The target is 1,4-alpha-glucan branching enzyme from Bacteroidota, possibly just one domain of it.

Target sequence: METSKQTSNHQQIKQWAEERNGVPTRIKGTGNSTSDGVLRIHFPEHSNADDFEEISWDDFFETFDDKNLNFLYQDEKEDGETSTFHKFVNKD

Starting antibody Fv, numbered sequentially along each chain: VH: EVQLVESGGGLVQPGGSLRLSCAASGFTFSSSIMHWVRQATGKGLEWVSGIFFNGYTYYPDSVKGRFTISRENAKNSLYLQMNSLRAGDTAVYYCARDIWDESTYSELFDVWGQGTTVTVSS VL: DIQMTQSPSTLSASVGDRVTITCRASQSVFKFLAWYQQKPGKAPKLLIYKASILQSGVPSRFSGSGSGTEFTLTISSLQPDDFATYYCKQDLIDYTFGQGTKVEIK

Computed backbone of the complex, before any changes:
Amino acid sequence: METSKQTSNHQQIKQWAEERNGVPTRIKGTGNSTSDGVLRIHFPEHSNADDFEEISWDDFFETFDDKNLNFLYQDEKEDGETSTFHKFVNKD
Amino acid sequence: EVQLVESGGGLVQPGGSLRLSCAASGFTFSSSIMHWVRQATGKGLEWVSGIFFNGYTYYPDSVKGRFTISRENAKNSLYLQMNSLRAGDTAVYYCARDIWDESTYSELFDVWGQGTTVTVSS
Amino acid sequence: DIQMTQSPSTLSASVGDRVTITCRASQSVFKFLAWYQQKPGKAPKLLIYKASILQSGVPSRFSGSGSGTEFTLTISSLQPDDFATYYCKQDLIDYTFGQGTKVEIK
């Protein structure tokens, strides 16, 4: 697969995350209704869950679309190891 | 070892344009996330642009549409094209490297250049 | 946009004093807050990230605490090298710096 460093495609984001054992979350204390909040993908193998409220992929992508976001990601680190770096940015 | 060196600052009239450069060394530039951060005299720091490793750019509203960040990975160089300059853009401009910490999900601006001064004055 | 407000804007202290600087966010940034030190004519230097983790090479007299909207940088015993301006920065949504706190010799 040719790697893309940006996408708004839901299945591509979900696949990238799940290949890394990532789960869809929001940062605790940043939402005050369903589908609100600051989105993150949490990687349990690399950090604890203390920062995160796990949400469904449906709720995750509802917020992603509502905020008109794009997903920036890295497939591999400088040394060739699998990367978990990602960032959400507003389109345009 | 790891170094960032800005250049291209100067005096420019309101409405004018200026292009800043940042030369990087001592790390794999093509795998890095880079930023421009400015500081007006006697004032605080303000983030003005970021660029992902693949060339995707992002900006705060204050400079969106006027400033363009870019990179030439083959030359280990970062640029900031500033158009439609205003007196409020007068500042020292720093380039900074962003290191993402996997265990904390934090972005660390761990290496900065010395800065280059832009003065917008009639 | 997340606004960061520091207090005080300036403080005067003597070598050996305990110094406390506060940073307040306009909305919760949870623990996504860093502290930077800047000396005149120099670029900022990262001190603390994720509210409380010291960057490599930073002396242990520096400490950070807080979560949500209120954060504190503490210098337990001020040294001559610590007279500088300190900035907080949030990195939850893009990057916003506080206006700075200048620590001056009394």

Every structure and binding outcome here is a computer prediction, not a measurement.

Heavy-chain Y58 rests on target K87 and V89, and light-chain Y95 hydrogen-bonds to K87. What happens with Y58->R and Y95->G? The variant ranks worse than the starting design, which remains the incumbent, the best so far. The arginine only grazes V89, and the glycine has no steady contact. Replacing two partners of a lysine, one with a like charge, probably hurts.

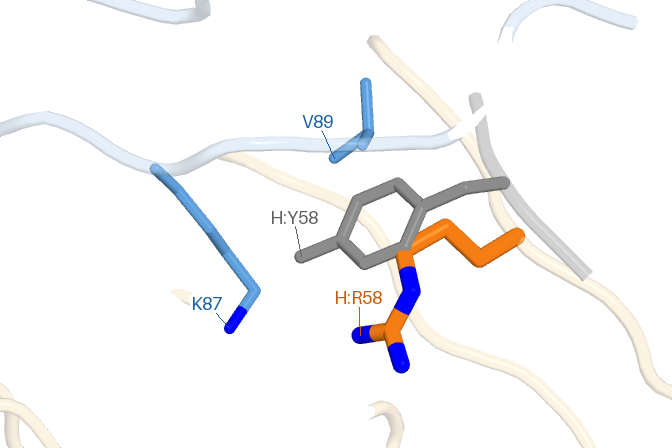
Heavy-chain Y58->R near target K87 and V89, with the old side chain gray, the new one orange and target residues blue. The close-ups each come from a single predicted structure, whose polar contacts are dashed; the description keeps to bonds found in a majority of the models.

Heavy-chain Y105 lies against target F52 and hydrogen-bonds to H42, S47 and the F43 backbone; light-chain L92 touches target I27, V38 and R40. How do Y105->R and L92->F fare? They rank far worse. The arginine keeps target F52 but trades its predecessor's hydrogen bonds for one to the I41 backbone, while the backbone bond to R40 disappears. Either swap may fit poorly.

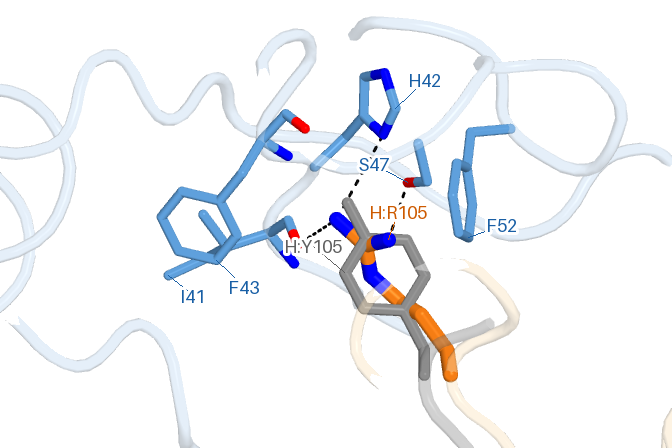
Heavy-chain Y105->R with target I41, H42, F43, S47 and F52.

Heavy-chain F52 contacts target L72, Y73 and F85, light-chain K31 has no steady partner, and light-chain I93 touches target V38. What follows from F52->Y, K31->S and I93->F? This trial ranks better, and all three swaps enter the incumbent. The tyrosine exchanges Y73 for K87, the serine stays unengaged, and the phenylalanine keeps V38 and adds a backbone hydrogen bond to K87. Closer engagement of that lysine may help.

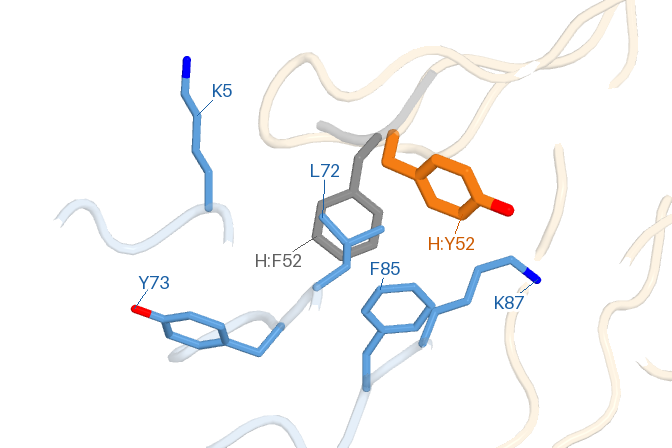
Heavy-chain F52->Y with target K5, L72, Y73, F85 and K87.

Heavy-chain Y52 now meets target L72, F85 and K87, while heavy-chain W100 covers target T84 and F85. What about Y52->I with W100->Q? The result ranks far worse. Isoleucine keeps the same partners, but glutamine only brushes F85 and H86. Losing the broad tryptophan ring is a plausible cause, though isoleucine may contribute.

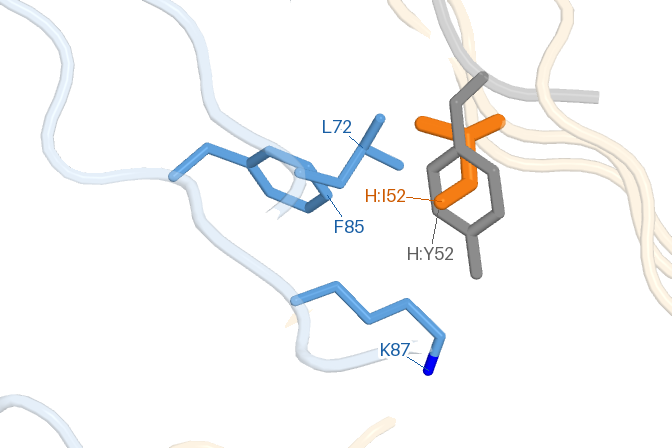
Heavy-chain Y52->I with target L72, F85 and K87.

Besides heavy-chain W100 on target T84 and F85, heavy-chain S103 bonds through its backbone to target S47, and light-chain F93 contacts target V38 and K87. Where do W100->Y, S103->G and F93->I land? Together they rank worse. Tyrosine holds F85 without T84, and the other two make only glancing contacts. The smaller side chains probably loosen the fit.

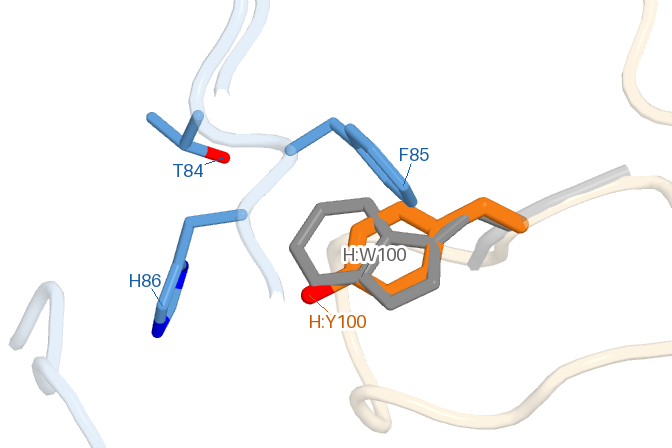
Heavy-chain W100->Y with target T84, F85 and H86.

Heavy-chain Y105 engages target H42, F43, S47 and F52, and light-chain F30 sits on target I27 and T30. What do Y105->G and F30->Y do? They rank far worse than the incumbent. The new tyrosine keeps both partners, whereas glycine has no steady contact, so the emptied heavy-chain site is the likelier cause.

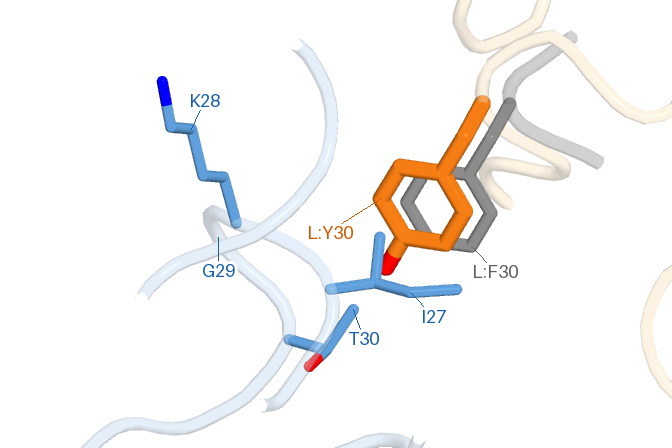
Light-chain F30->Y with target I27, K28, G29 and T30.

Heavy-chain Y105 hydrogen-bonds to target H42 and F43, and the light-chain L92 backbone to target R40. How does Y105->F with L92->Q compare? It ranks far worse. Phenylalanine still lies against target F43 and F52 but makes no hydrogen bonds. Glutamine bonds to R40, while light-chain F93 loses V38 and K87. The heavy-chain site may need a polar ring, or the light-chain loop may be disturbed.

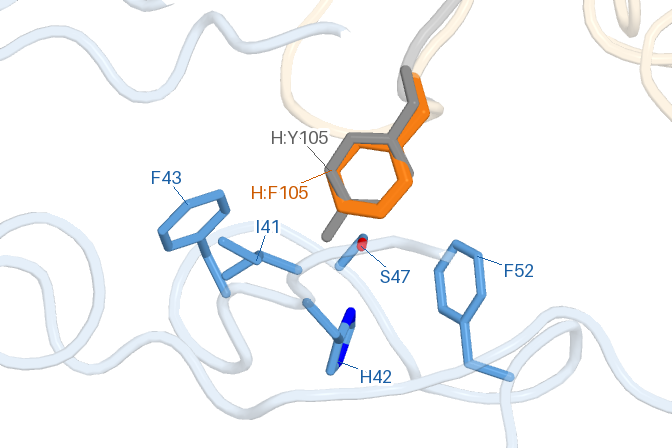
Heavy-chain Y105->F with target I41, H42, F43, S47 and F52.

Heavy-chain Y52 touches target L72, F85 and K87, and heavy-chain Y56 spans target Q6, L72 and V89. What comes of Y52->H and Y56->F? The pair ranks worse. Histidine retains its partners, but phenylalanine keeps only V89, suggesting that the lost hydroxyl helps seat this ring.

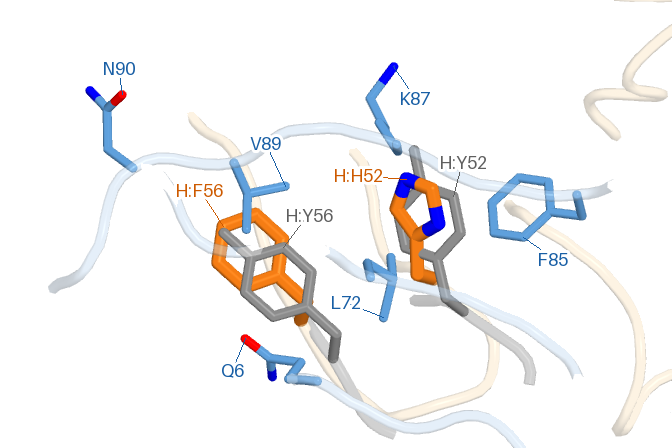
Heavy-chain Y56->F and Y52->H with target Q6, L72, F85, K87, V89 and N90.

Heavy-chain E102 touches target H46 and T84 and forms a salt bridge with K77; heavy-chain E107 forms another with target K87. How do E102->R and E107->H rank? Worse than the incumbent. Arginine hydrogen-bonds to H46 but brings positive charge close to K77, and histidine finds no steady partner. Lost charge pairing is the likely reason.

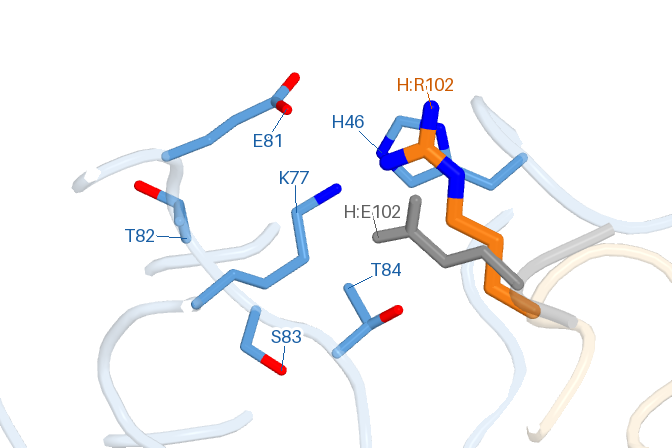
Heavy-chain E102->R with target H46, K77, E81, T82, S83 and T84.

Heavy-chain E102, S103 and Y105 together reach target H42, F43, H46, S47, F52, K77 and T84. What if they undergo E102->L, S103->T and Y105->P? The variant ranks far worse. Its placement is too uncertain to read contacts from. Removing a charge and adding a rigid proline could well disrupt this CDR-H3 loop.

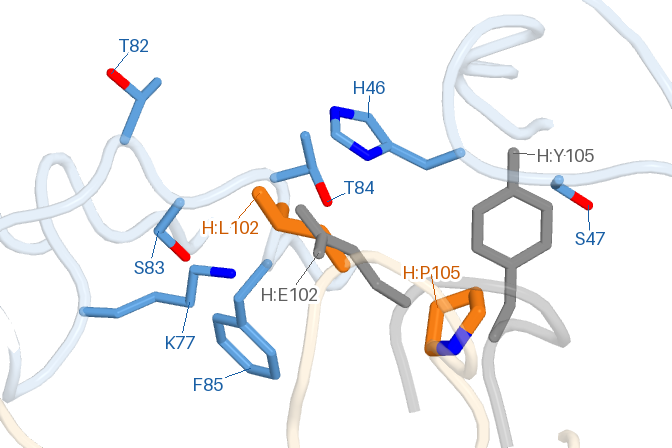
Heavy-chain E102->L and Y105->P, laid onto the incumbent's pose, with target H46, S47, K77, T82, S83, T84 and F85.

Heavy-chain S31 touches target E78, and heavy-chain Y52 meets target L72, F85 and K87. What is the effect of S31->E and Y52->M? This trial ranks worse. Glutamate hydrogen-bonds to the E78 backbone, and methionine loses K87. That loss, or placing an acid beside an acid, may be responsible.

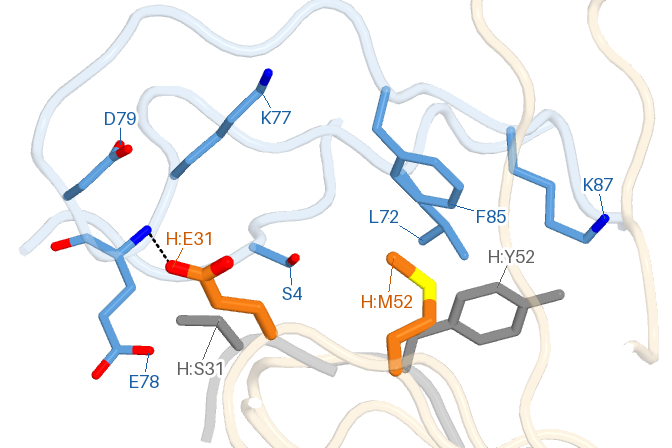
Heavy-chain Y52->M and S31->E with target S4, L72, K77, E78, D79, F85 and K87.

Heavy-chain Y105 still engages target H42, F43, S47 and F52, and light-chain F30 target I27 and T30. How do Y105->H and F30->A turn out? They rank better, and both join the incumbent. Histidine keeps only target F52, and alanine touches D51. New hydrogen bonds link light-chain S31 to target D51, heavy-chain Y52 to K87, and heavy-chain T28 to E78. Smaller residues may let the antibody settle differently, though neither swap is tested alone.

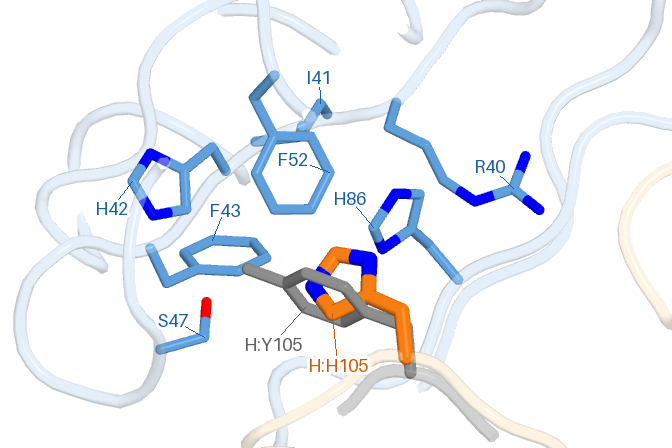
Heavy-chain Y105->H with target R40, I41, H42, F43, S47, F52 and H86.

Heavy-chain S103 skims target H46 and S47, light-chain S31 hydrogen-bonds to target D51, and light-chain L92 rests on target I27 and V38. What do S103->T, S31->A and L92->V bring? The combination ranks worse. Threonine and valine keep the same partners, and alanine bonds to D51 through its backbone. Losing the light-chain serine's hydroxyl may matter, but the contacts explain little.

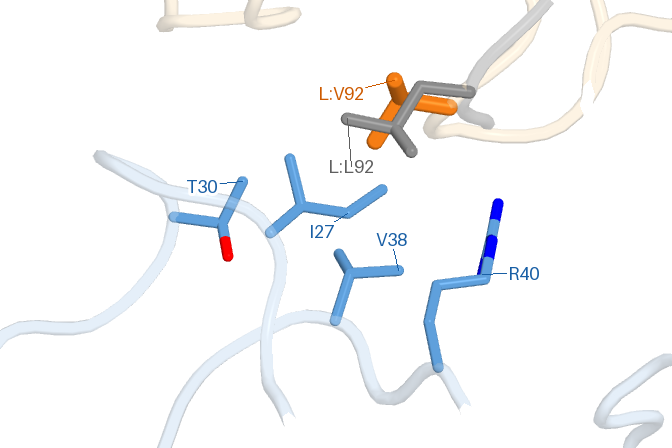
Light-chain L92->V with target I27, T30, V38 and R40.

Heavy-chain Y52 contacts target L72, F85 and K87, light-chain A30 target D51, and light-chain L92 target I27 and V38. What results from Y52->I, A30->V and L92->V? The design ranks far worse. Isoleucine loses K87, although V30 adds target I27 and K28 and V92 keeps its partners. All three newcomers branch close to the backbone, which may suit these sites poorly.

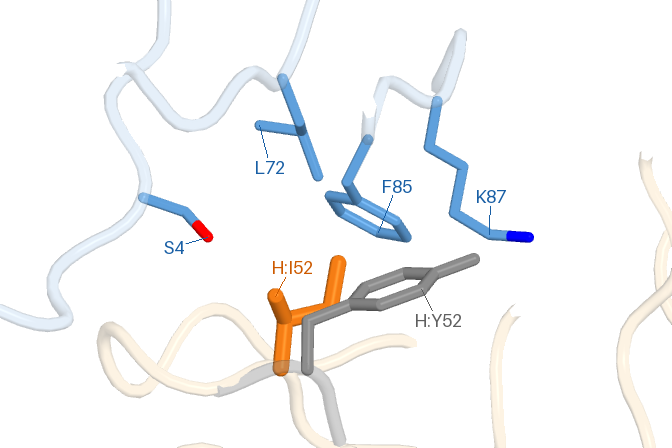
Heavy-chain Y52->I with target S4, L72, F85 and K87.

Heavy-chain Y52 lies on target L72, F85 and K87, hydrogen-bonding to the last, and light-chain F93 touches target V38. Where does Y52->L with F93->I fall? It ranks better and becomes the incumbent. Leucine holds F85 and K87, and isoleucine keeps V38. Heavy-chain Y58 regains target K87 and the light-chain L92 backbone regains R40, although heavy-chain E107 loses its salt bridge. Heavy-chain position 52 thus seems to depend on shape more than on a ring or hydroxyl.

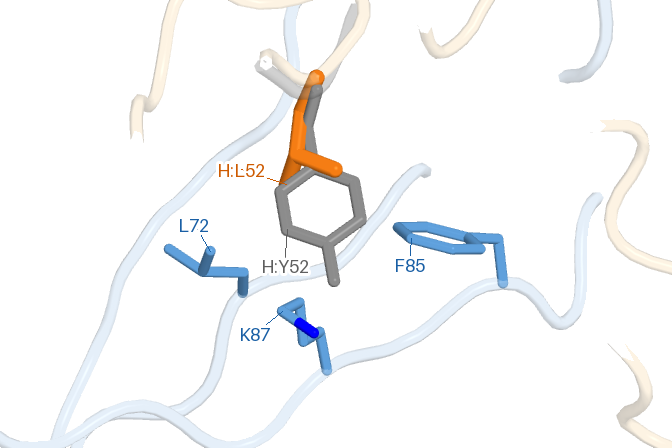
Heavy-chain Y52->L with target L72, F85 and K87.

Heavy-chain F53 lies against target S4, Q74 and F85, and light-chain F32 against target I27 and D51. What happens with F53->L and F32->L? These swaps rank far worse. Both leucines make only faint contact, and heavy-chain L52 loses target F85. The flat rings probably supply reach that leucine lacks.

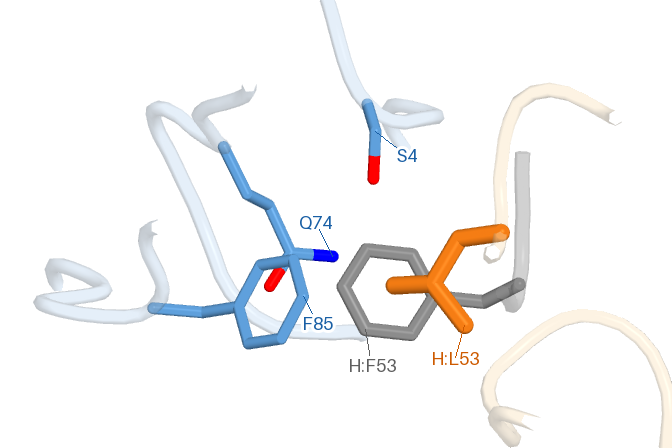
Heavy-chain F53->L with target S4, Q74 and F85.

Heavy-chain W100 covers target T84 and F85, and heavy-chain H105 touches target F52. How do W100->I and H105->Y compare? They rank worse. Tyrosine recovers its hydrogen bonds to target H42 and F43, but isoleucine holds only F85, and heavy-chain E102 loses H46 and T84. Tryptophan may help position the surrounding loop.

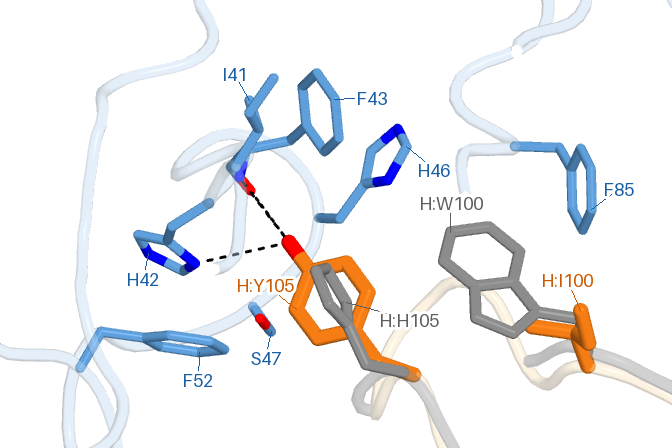
Heavy-chain H105->Y and W100->I with target I41, H42, F43, H46, S47, F52 and F85.

The best design overall carries heavy-chain F52->L and Y105->H with light-chain F30->A and K31->S; light-chain position 93 is back to isoleucine. It ranks far better than the start, with a confidently predicted interface.

Final sequence: VH: EVQLVESGGGLVQPGGSLRLSCAASGFTFSSSIMHWVRQATGKGLEWVSGILFNGYTYYPDSVKGRFTISRENAKNSLYLQMNSLRAGDTAVYYCARDIWDESTHSELFDVWGQGTTVTVSS VL: DIQMTQSPSTLSASVGDRVTITCRASQSVASFLAWYQQKPGKAPKLLIYKASILQSGVPSRFSGSGSGTEFTLTISSLQPDDFATYYCKQDLIDYTFGQGTKVEIK

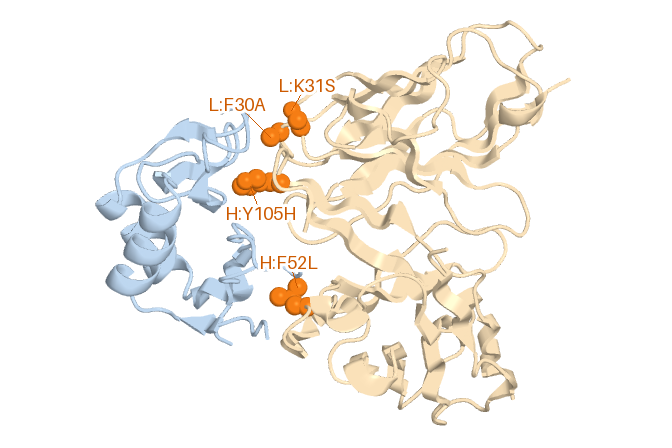
The final complex, with the target pale blue, the antibody pale orange and side chains that differ from the start as orange spheres.

The predictions favor a hydrophobic cluster around target F85, made of heavy-chain I33, L52, F53 and W100, with heavy-chain Y56 and Y58 covering target L72, V89 and K87. They favor opposite charges at the charged sites: heavy-chain E102 at target K77, light-chain D94 at target K87, and light-chain K50 at target D51, helped by light-chain S31. Target F52 appears to suit a polar ring at heavy-chain 105, and target I27 and V38 suit light-chain F32, L92 and I93, alongside a small residue at light-chain 30.

Because swaps come in groups, the cautions are tentative. The predictions disfavor replacing heavy-chain W100 or light-chain L92, shrinking heavy-chain F53 and light-chain F32, putting isoleucine at heavy-chain 52, placing arginine, glycine, phenylalanine or proline at heavy-chain 105, and bringing positive charge near target K77 or K87.